Designing a helical minibinder against Thermosipho YbeY

This site on the endoribonuclease YbeY from Thermosipho posed a problem of mixed chemistry. Its helices and loops placed aromatic and aliphatic side chains among charged ones, and a binder had to cover that surface without stripping water from polar groups and leaving them unpaired. All structures were computed, and every effect on binding was predicted rather than measured.

Target sequence: MIYNENFEYDEKFLEIMNEVLKEELKKEVNVGLVFVDRDEIEKLNKEYRRMEGPTDVLTFVYGDEDLYAEVFVCEEIVRENAEKFLSSFEDELLTVLIHAALHVAGYDHEYDTSKSEEMFRKQEYYLRKYKDN

Starting binder, 78 residues: SEEELRRYAEYANDADYEVLTLRAHLEIILAMYEESGGGGESDRILAAIRSTAEDIVRVEAELETAIEQVERALEELQ

Structure prediction before any mutation:
Amino acid sequence: MIYNENFEYDEKFLEIMNEVLKEELKKEVNVGLVFVDRDEIEKLNKEYRRMEGPTDVLTFVYGDEDLYAEVFVCEEIVRENAEKFLSSFEDELLTVLIHAALHVAGYDHEYDTSKSEEMFRKQEYYLRKYKDN
Amino acid sequence: SEEELRRYAEYANDADYEVLTLRAHLEIILAMYEESGGGGESDRILAAIRSTAEDIVRVEAELETAIEQVERALEELQ
């Protein structure tokens, strides 16, 4: 189940993220979803990934039954990307959440170009499945 | 170290994925330009095309750097 205390957007986003995780992991997992500002996500990126600069999303996989993973999203950056690509905030948020779910499911643990292409195809599959609902 | 190798591999995969995503966005934006016929919105669409193409160039350079780091980390493990 996806946990966010004060989720301000359509509940379908959480349902879709949960369904992607169930389909890919073949089990239900508990994931925390947290919206953070630009300064917070830069700090998390530097402290835990040892990278500089902002990012739209970070994922941390713990593997615990109570909390399998945490996903941090910077909605400010998601909005900027939507404007940049002439897309809607909702479409960009859905893309980010599906991407994060695939990351939690383990699609990027080793360098492998074929896994990047598979992850992208899976993202496109789930976007087509859920986008016009 | 193995930890460094995993970190660099993750960055390379992320950059590769980002290039694929940027190229998909660019295809959509190019289609918008063709449909616009050069009207007032075309300036916004052209700016989006330019910005996305610049991001592709930048992220491809980051990918090359990440791959070099993976190769160095592999050599150090041998």
């Amino acid at each position: 189940m996806i946990y966010n205390e004060n989720f301000e957007y359509d509940e379908k986003f959480l349902e879709i993220m949960n369904e992607v995780l169930k389909e890919e992991l073949k089990k239900e997992v508990n994931v925390g979803l947290v919206f953070v500002d630009r300064d917070e996500i830069e700090k998390l990126n530097k402290e835990y990934r040892r990278m500089e600069g902002p990012t739209d999303v970070l994922t941390f996989v713990y593997g615990d039954e109570d909390l399998y993973a945490e996903v941090f999203v910077c909605e400010e950056i998601v909005r900027e990307n939507a404007e940049k690509f002439l897309s809607s905030f909702e479409d960009e948020l859905l893309t980010v959440l599906i991407h994060a779910a695939l990351h939690v499911a383990g699609y990027d643990h080793e360098y492998d170009t074929s896994k990047s292409e598979e992850m992208f195809r899976k993202q496109e599959y789930y976007l087509r499945k859920y986008k016009d609902n | 170290s193995e930890e460094e190798l995993r970190r660099y591999a993750e960055y390379a995969n992320d950059a590769d994925y980002e290039v694929l995503t940027l190229r998909a966005h660019l295809e959509i934006i190019l289609a918008m330009y063709e449909e616009s016929g050069g009207g007032g919105e075309s300036d916004r669409i052209l700016a989006a095309i330019r910005s996305t193409a610049e991001d592709i160039v930048r992220v491809e350079a980051e990918l090359e750097t990440a791959i070099e780091q993976v190769e160095r980390a592999l050599e150090e493990l041998q």

The first candidate changed the binder's asparagine 13 and tyrosine 17, both in helix 1, to phenylalanine and was predicted to improve binding. Position 13 traded hydrogen bonds to the target's loop backbone for contacts with its Lys115, Ser116 and Met119. Position 17 lost hydrogen bonds to target His99 and Gln123 but stayed against them, Met119 and Phe120. Nonpolar burial may have outweighed the lost bonds, though neither edit was isolated. Both entered the parent sequence, the best design so far, on which new edits were made.

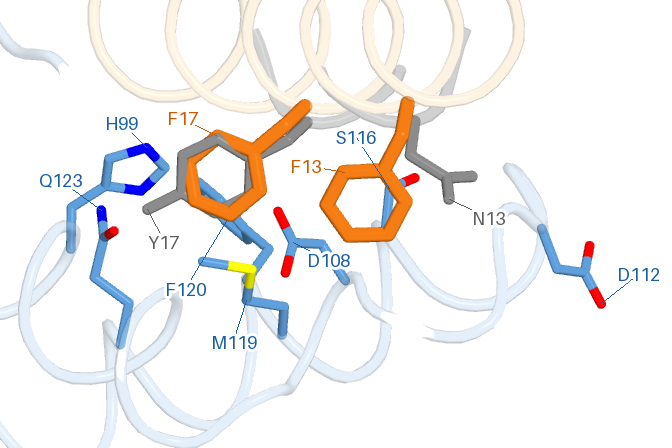
Asparagine 13 and tyrosine 17 to phenylalanine, with old side chains gray, new ones orange, and target residues including His99, Asp108 and Met119 blue. The close-ups each come from a single predicted structure, whose polar contacts are dashed; the description keeps to bonds found in a majority of the models.

Changing arginine 6 to glutamate and leucine 20 to arginine left predicted affinity about the same. Position 6 had no lasting contact either way. The new arginine kept leucine's contacts with target Glu117 and Phe120, plausibly through its aliphatic stem, and hydrogen-bonded to the Thr113 backbone. Binder Glu10 also paired with target Arg49, without net benefit. Neither edit was kept.

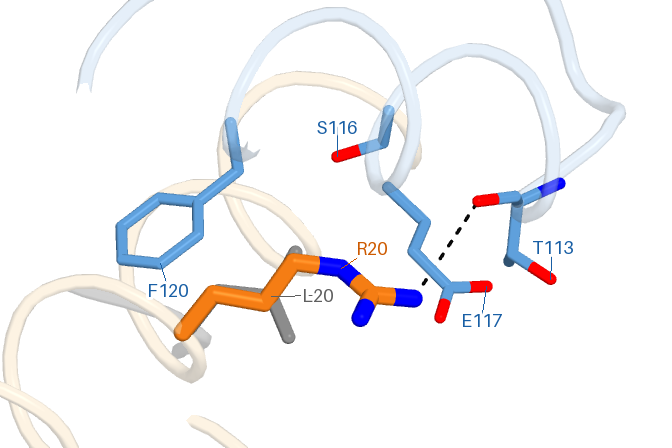
Leucine 20 to arginine, beside target Thr113, Glu117 and Phe120.

With isoleucine 29 to leucine, the next candidate ranked better. This helix 1 side chain shifted from target Phe85 to Leu86. Moving the branch point away from the backbone probably suited this hydrophobic patch, and leucine also generally favors helices. The edit was carried forward.

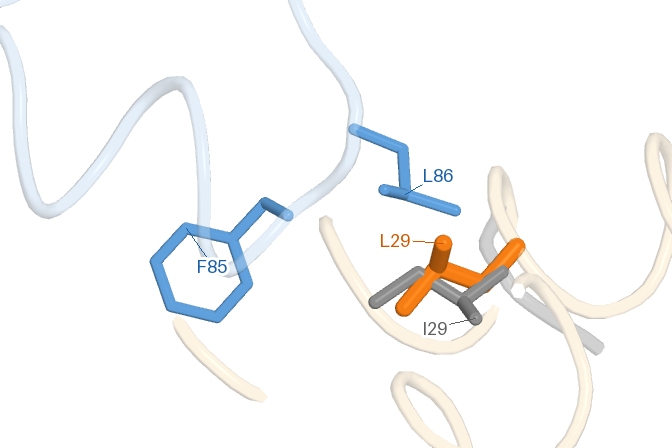
Isoleucine 29 to leucine, beside target Phe85 and Leu86.

Tyrosine 11 to lysine with leucine 20 to valine was predicted to impair binding. Position 11 only grazed target Met51 in either form. The shorter valine kept target Phe120 but lost Glu117, and binder Phe17 lost target Gln123. Reduced reach may have contributed, and the pair was dropped.

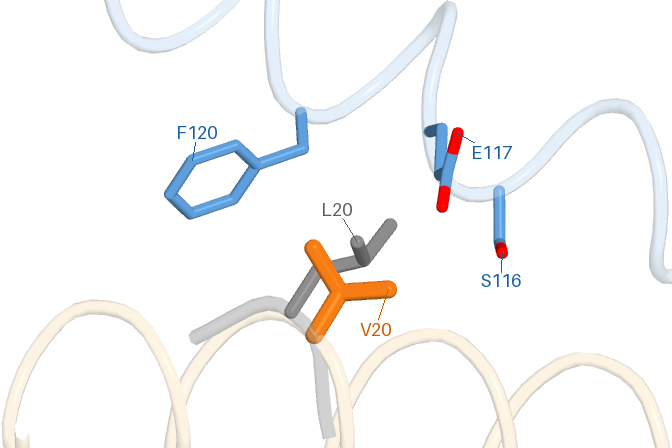
Leucine 20 to valine, near target Ser116, Glu117 and Phe120.

A candidate carrying alanine 9 to tyrosine and aspartate 16 to glutamate ranked level with the parent sequence and was set aside. Tyrosine lay against target Tyr111, as alanine had. Glutamate kept the hydrogen bond to target Ser116 and added one to Thr113, which perhaps only replaced a bond to water.

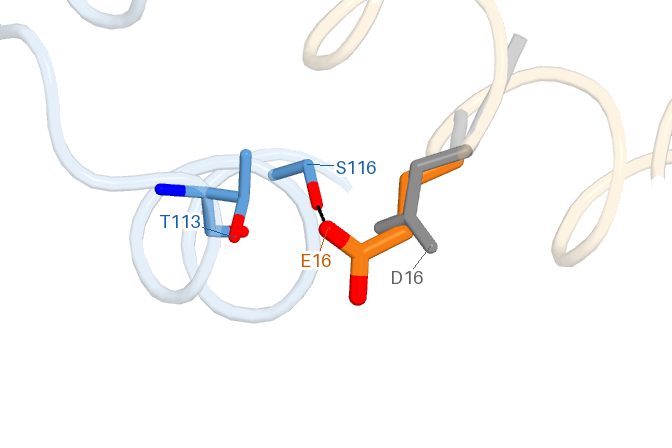
Aspartate 16 to glutamate, with target Thr113 and Ser116.

Aspartate 16 to tyrosine and isoleucine 45 to alanine made the design less likely to bind, by the model. The hydrogen bond from position 16 moved from target Ser116 to Glu117, while the small alanine in helix 2 nearly lost touch with target Leu86. Thinner cover of that leucine was one plausible cause. Both edits were discarded.

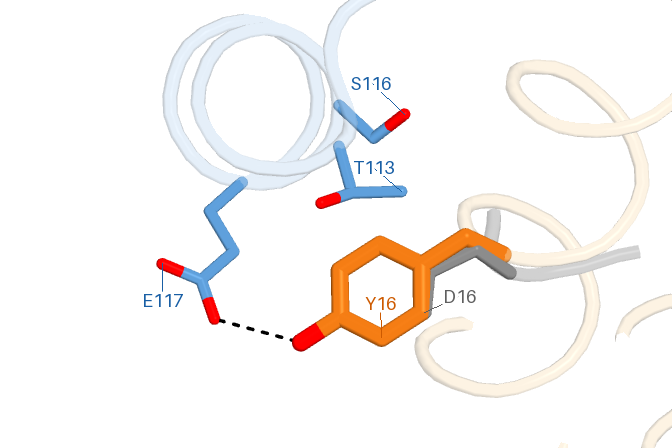
Aspartate 16 to tyrosine, with target Thr113, Ser116 and Glu117.

Histidine 25 to glycine with leucine 29 to alanine was predicted to destabilize the complex severely. Glycine gave up histidine's contact with target Phe85, and alanine scarcely reached Leu86. The pair probably uncovered the hydrophobic patch, and flexible glycine may also have weakened the helix. The parent sequence stood.

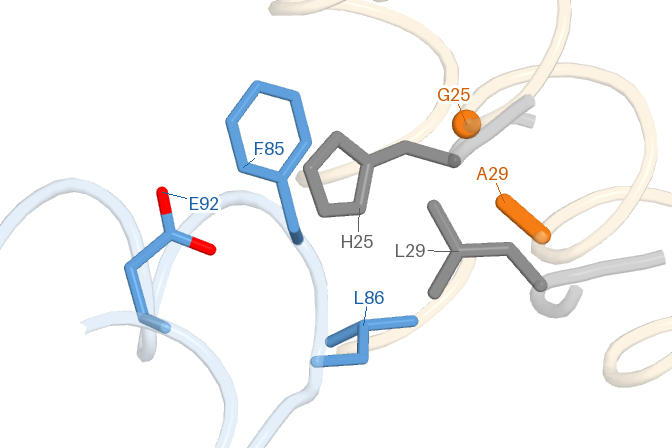
Histidine 25 to glycine and leucine 29 to alanine, near target Phe85, Leu86 and Glu92.

After arginine 7 to glutamate and leucine 20 to tyrosine, predicted affinity was lower. Position 7, previously without a steady partner, formed a salt bridge with target Arg50. Tyrosine kept target Phe120 but lost Glu117, and binder Phe17 lost target Met119. The bulky ring may have disturbed neighboring contacts, and neither edit was retained.

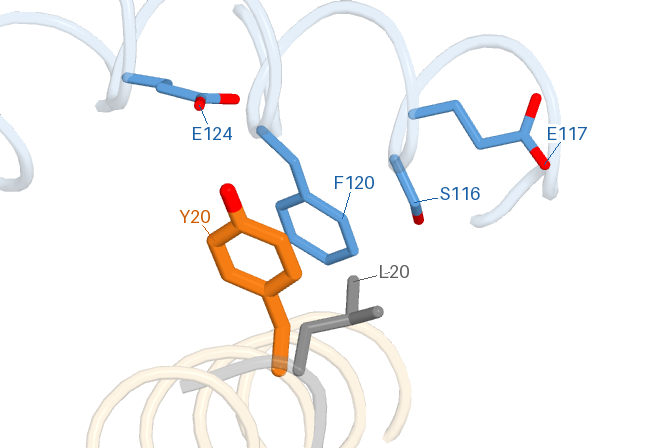
Leucine 20 to tyrosine, among target Glu117, Phe120 and Glu124.

Aspartate 16 to alanine with histidine 25 to arginine was predicted to stabilize the complex. Alanine still touched target Thr113 but gave up the hydrogen bond to Ser116. Arginine preserved the contact with target Phe85 and added a salt bridge to Glu92. A long chain with a positive tip plausibly suited both neighbors, though removing an interface carboxylate could also have helped. Both edits joined the parent sequence.

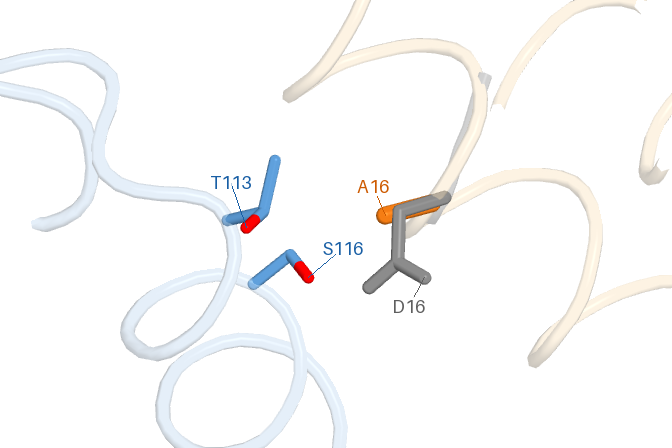
Aspartate 16 to alanine, with target Thr113 and Ser116.

The single edit phenylalanine 13 to leucine ranked worse and was dropped. The ring had rested against target Asp108, Lys115, Ser116 and Met119, whereas leucine met Thr113 and made a backbone hydrogen bond to Ser116. Hydrophobicity alone apparently could not replace a broad, flat ring.

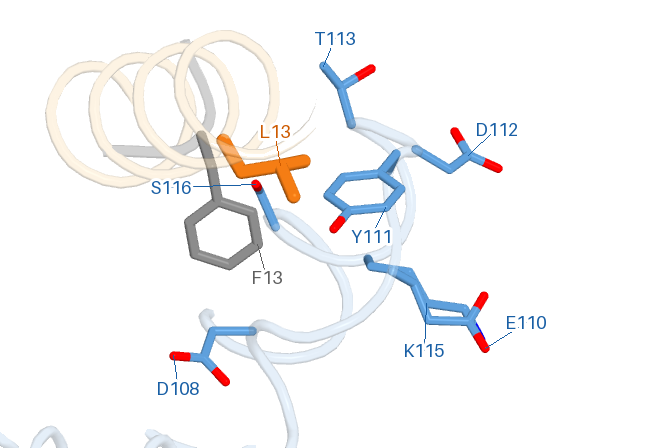
Phenylalanine 13 to leucine, among target Asp108, Thr113, Lys115 and Ser116.

Arginine 7 to isoleucine was predicted to leave binding essentially unchanged. Arginine had only brushed target Arg50 and Met51, and isoleucine brushed Arg50, suggesting a peripheral position. The edit was not adopted.

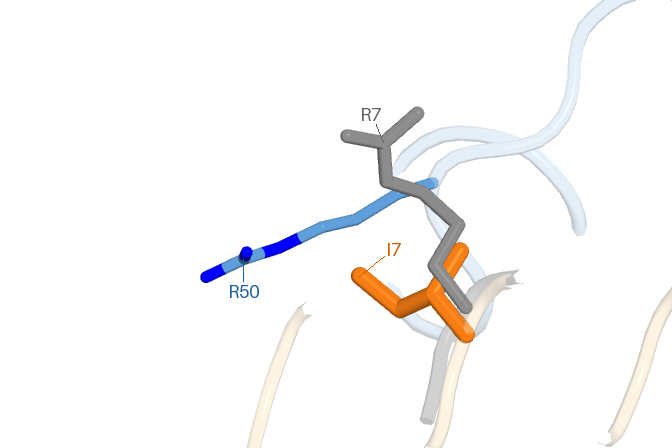
Arginine 7 to isoleucine, near target Arg50.

Pairing arginine 7 to isoleucine with arginine 44 to lysine also ranked about even, so the parent sequence stayed. Here isoleucine had no persistent contact, and position 44 in helix 2 remained at the fringe of target Leu86.

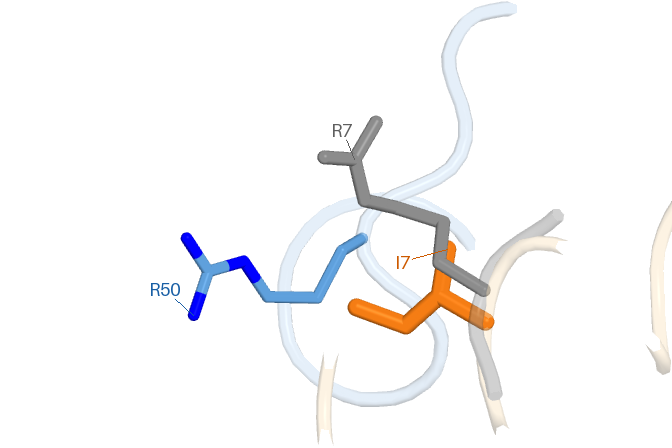
Arginine 7 to isoleucine in the paired candidate, with target Arg50.

Aspartate 14 to glutamate and alanine 48 to glutamine gave much lower predicted affinity and were rejected. The longer acid lost the salt bridge to target Arg49, hydrogen-bonded to His103 and approached the like charge of Asp108. Position 48, in helix 2, left target Leu86 for Lys84. Either the disrupted charge pairing or the added bulk could have been responsible.

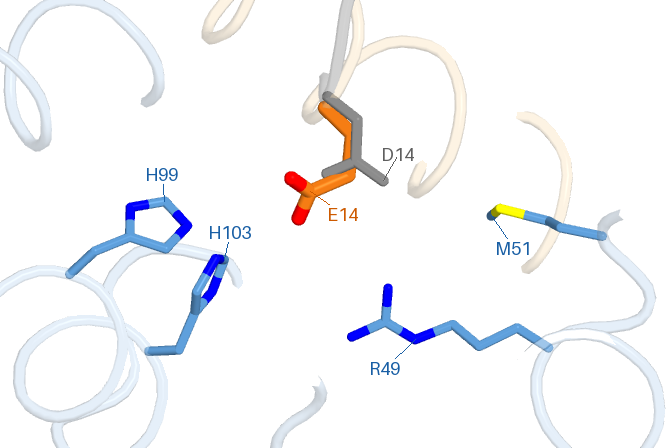
Aspartate 14 to glutamate, among target Arg49, His99 and His103.

The candidate with alanine 48 to leucine and leucine 63 to methionine ranked far worse and was discarded. Position 48 still met target Leu86, but binder Leu29 and Ile45 no longer did, suggesting that the larger side chain crowded them out. Position 63 lost only a marginal contact with target Thr113.

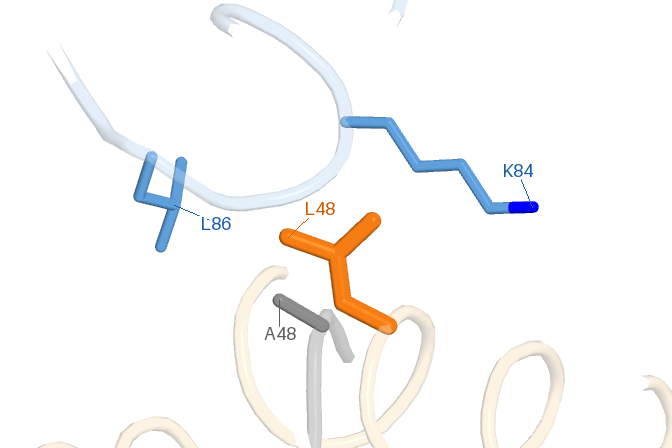
Alanine 48 to leucine, beside target Lys84 and Leu86.

Arginine 7 to leucine with arginine 44 to glutamate made no clear difference to predicted binding. Leucine skimmed target Arg49 and Arg50, and glutamate sat more fully against target Leu86 than arginine had. Charge seemed to matter little at these positions, and neither edit was kept.

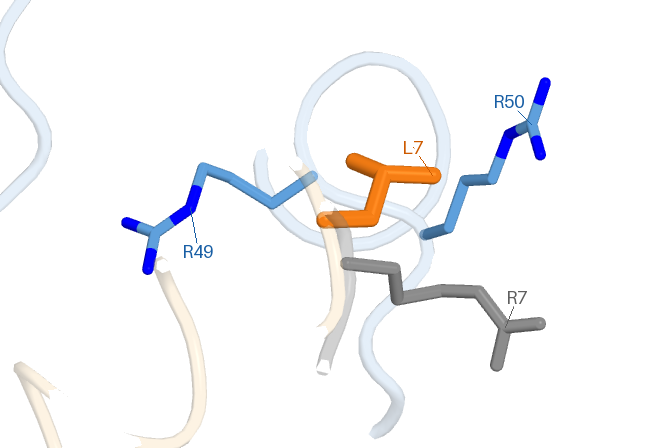
Arginine 7 to leucine, near target Arg49 and Arg50.

On its own, arginine 44 to lysine ranked alongside the parent sequence and did not replace it. Both the positive charge and the glancing contact with target Leu86 were preserved.

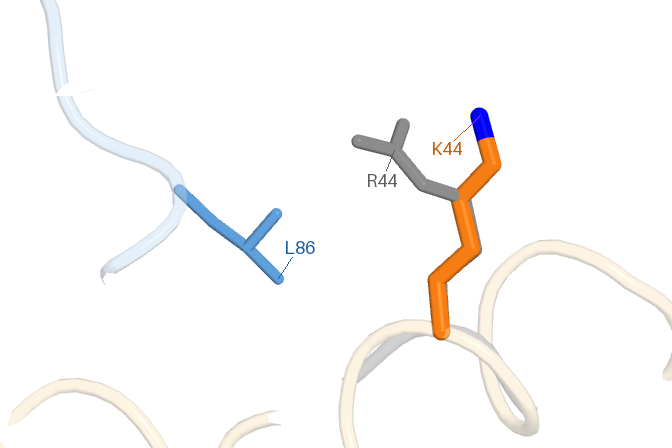
Arginine 44 to lysine, beside target Leu86.

With arginine 7 to asparagine and alanine 9 to tyrosine, the design was about as likely to bind, by the model. Position 7 stayed peripheral. Tyrosine extended alanine's contact with target Tyr111 to Asp112 and Thr113 and hydrogen-bonded to the Asp112 backbone, while binder Ala16 lost Thr113. The contacts did not clearly explain the lack of gain. The pair was set aside.

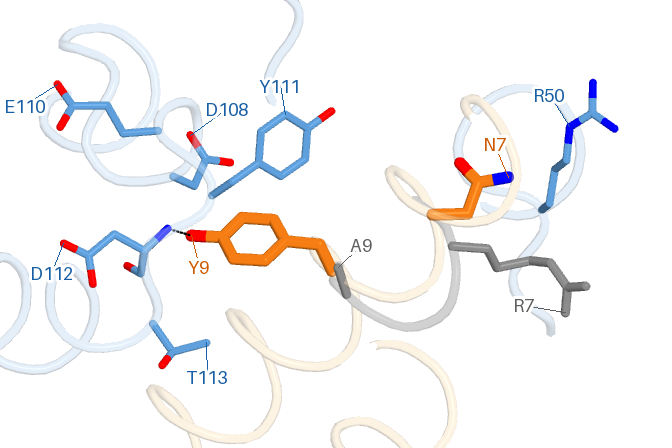
Arginine 7 to asparagine and alanine 9 to tyrosine, with target Arg50, Tyr111, Asp112 and Thr113.

Leucine 20 to phenylalanine with leucine 22 to glutamate was predicted to impair binding greatly and was dropped. Phenylalanine kept target Glu117 and Phe120 and added Ser116, but glutamate largely lost leucine's contact with target Phe85. A charge beside that ring was a likely cost, although bulk at position 20 could not be excluded.

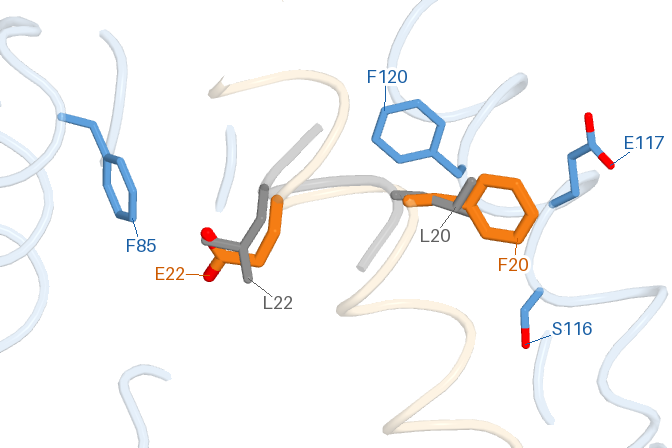
Leucine 20 to phenylalanine and leucine 22 to glutamate, with target Phe85, Glu117 and Phe120.

The best design overall carried Phe13, Ala16, Phe17, Arg25 and Leu29. It ranked far better than the start, and its interface was predicted with confidence.

Final binder: SEEELRRYAEYAFDAAFEVLTLRARLEILLAMYEESGGGGESDRILAAIRSTAEDIVRVEAELETAIEQVERALEELQ

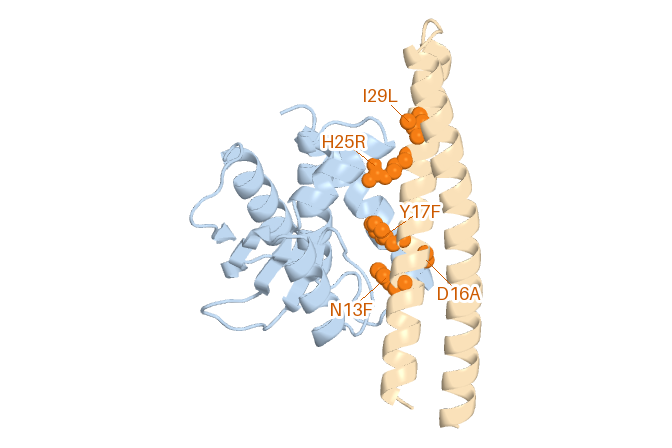
The final complex, with the target pale blue, the binder pale orange and side chains that differ from the start as orange spheres.

The predictions favored a binder that covered two nonpolar regions. Around target Met119 and Phe120, they favored phenylalanines at binder positions 13 and 17, with the ring at 13 supported by a single edit, and leucine at 20, where arginine was also tolerated. Around target Phe85 and Leu86, the favored design used binder Leu22, Leu29, Met32, Ile45, Thr52 and a small Ala48. Salt bridges joined binder Asp14, Arg25 and Asp55 to target Arg49, Glu92 and Lys84, respectively, though positions 32, 52 and 55 were never varied. Binder positions 7, 9 and 44 accepted varied side chains without predicted gain.

The predictions argued against leucine at binder position 13. On the less certain evidence of paired edits, they also disfavored trimming positions 25, 29 or 45, enlarging 48, lengthening the acid at 14, placing an acid at 22, and using valine or an aromatic ring at 20.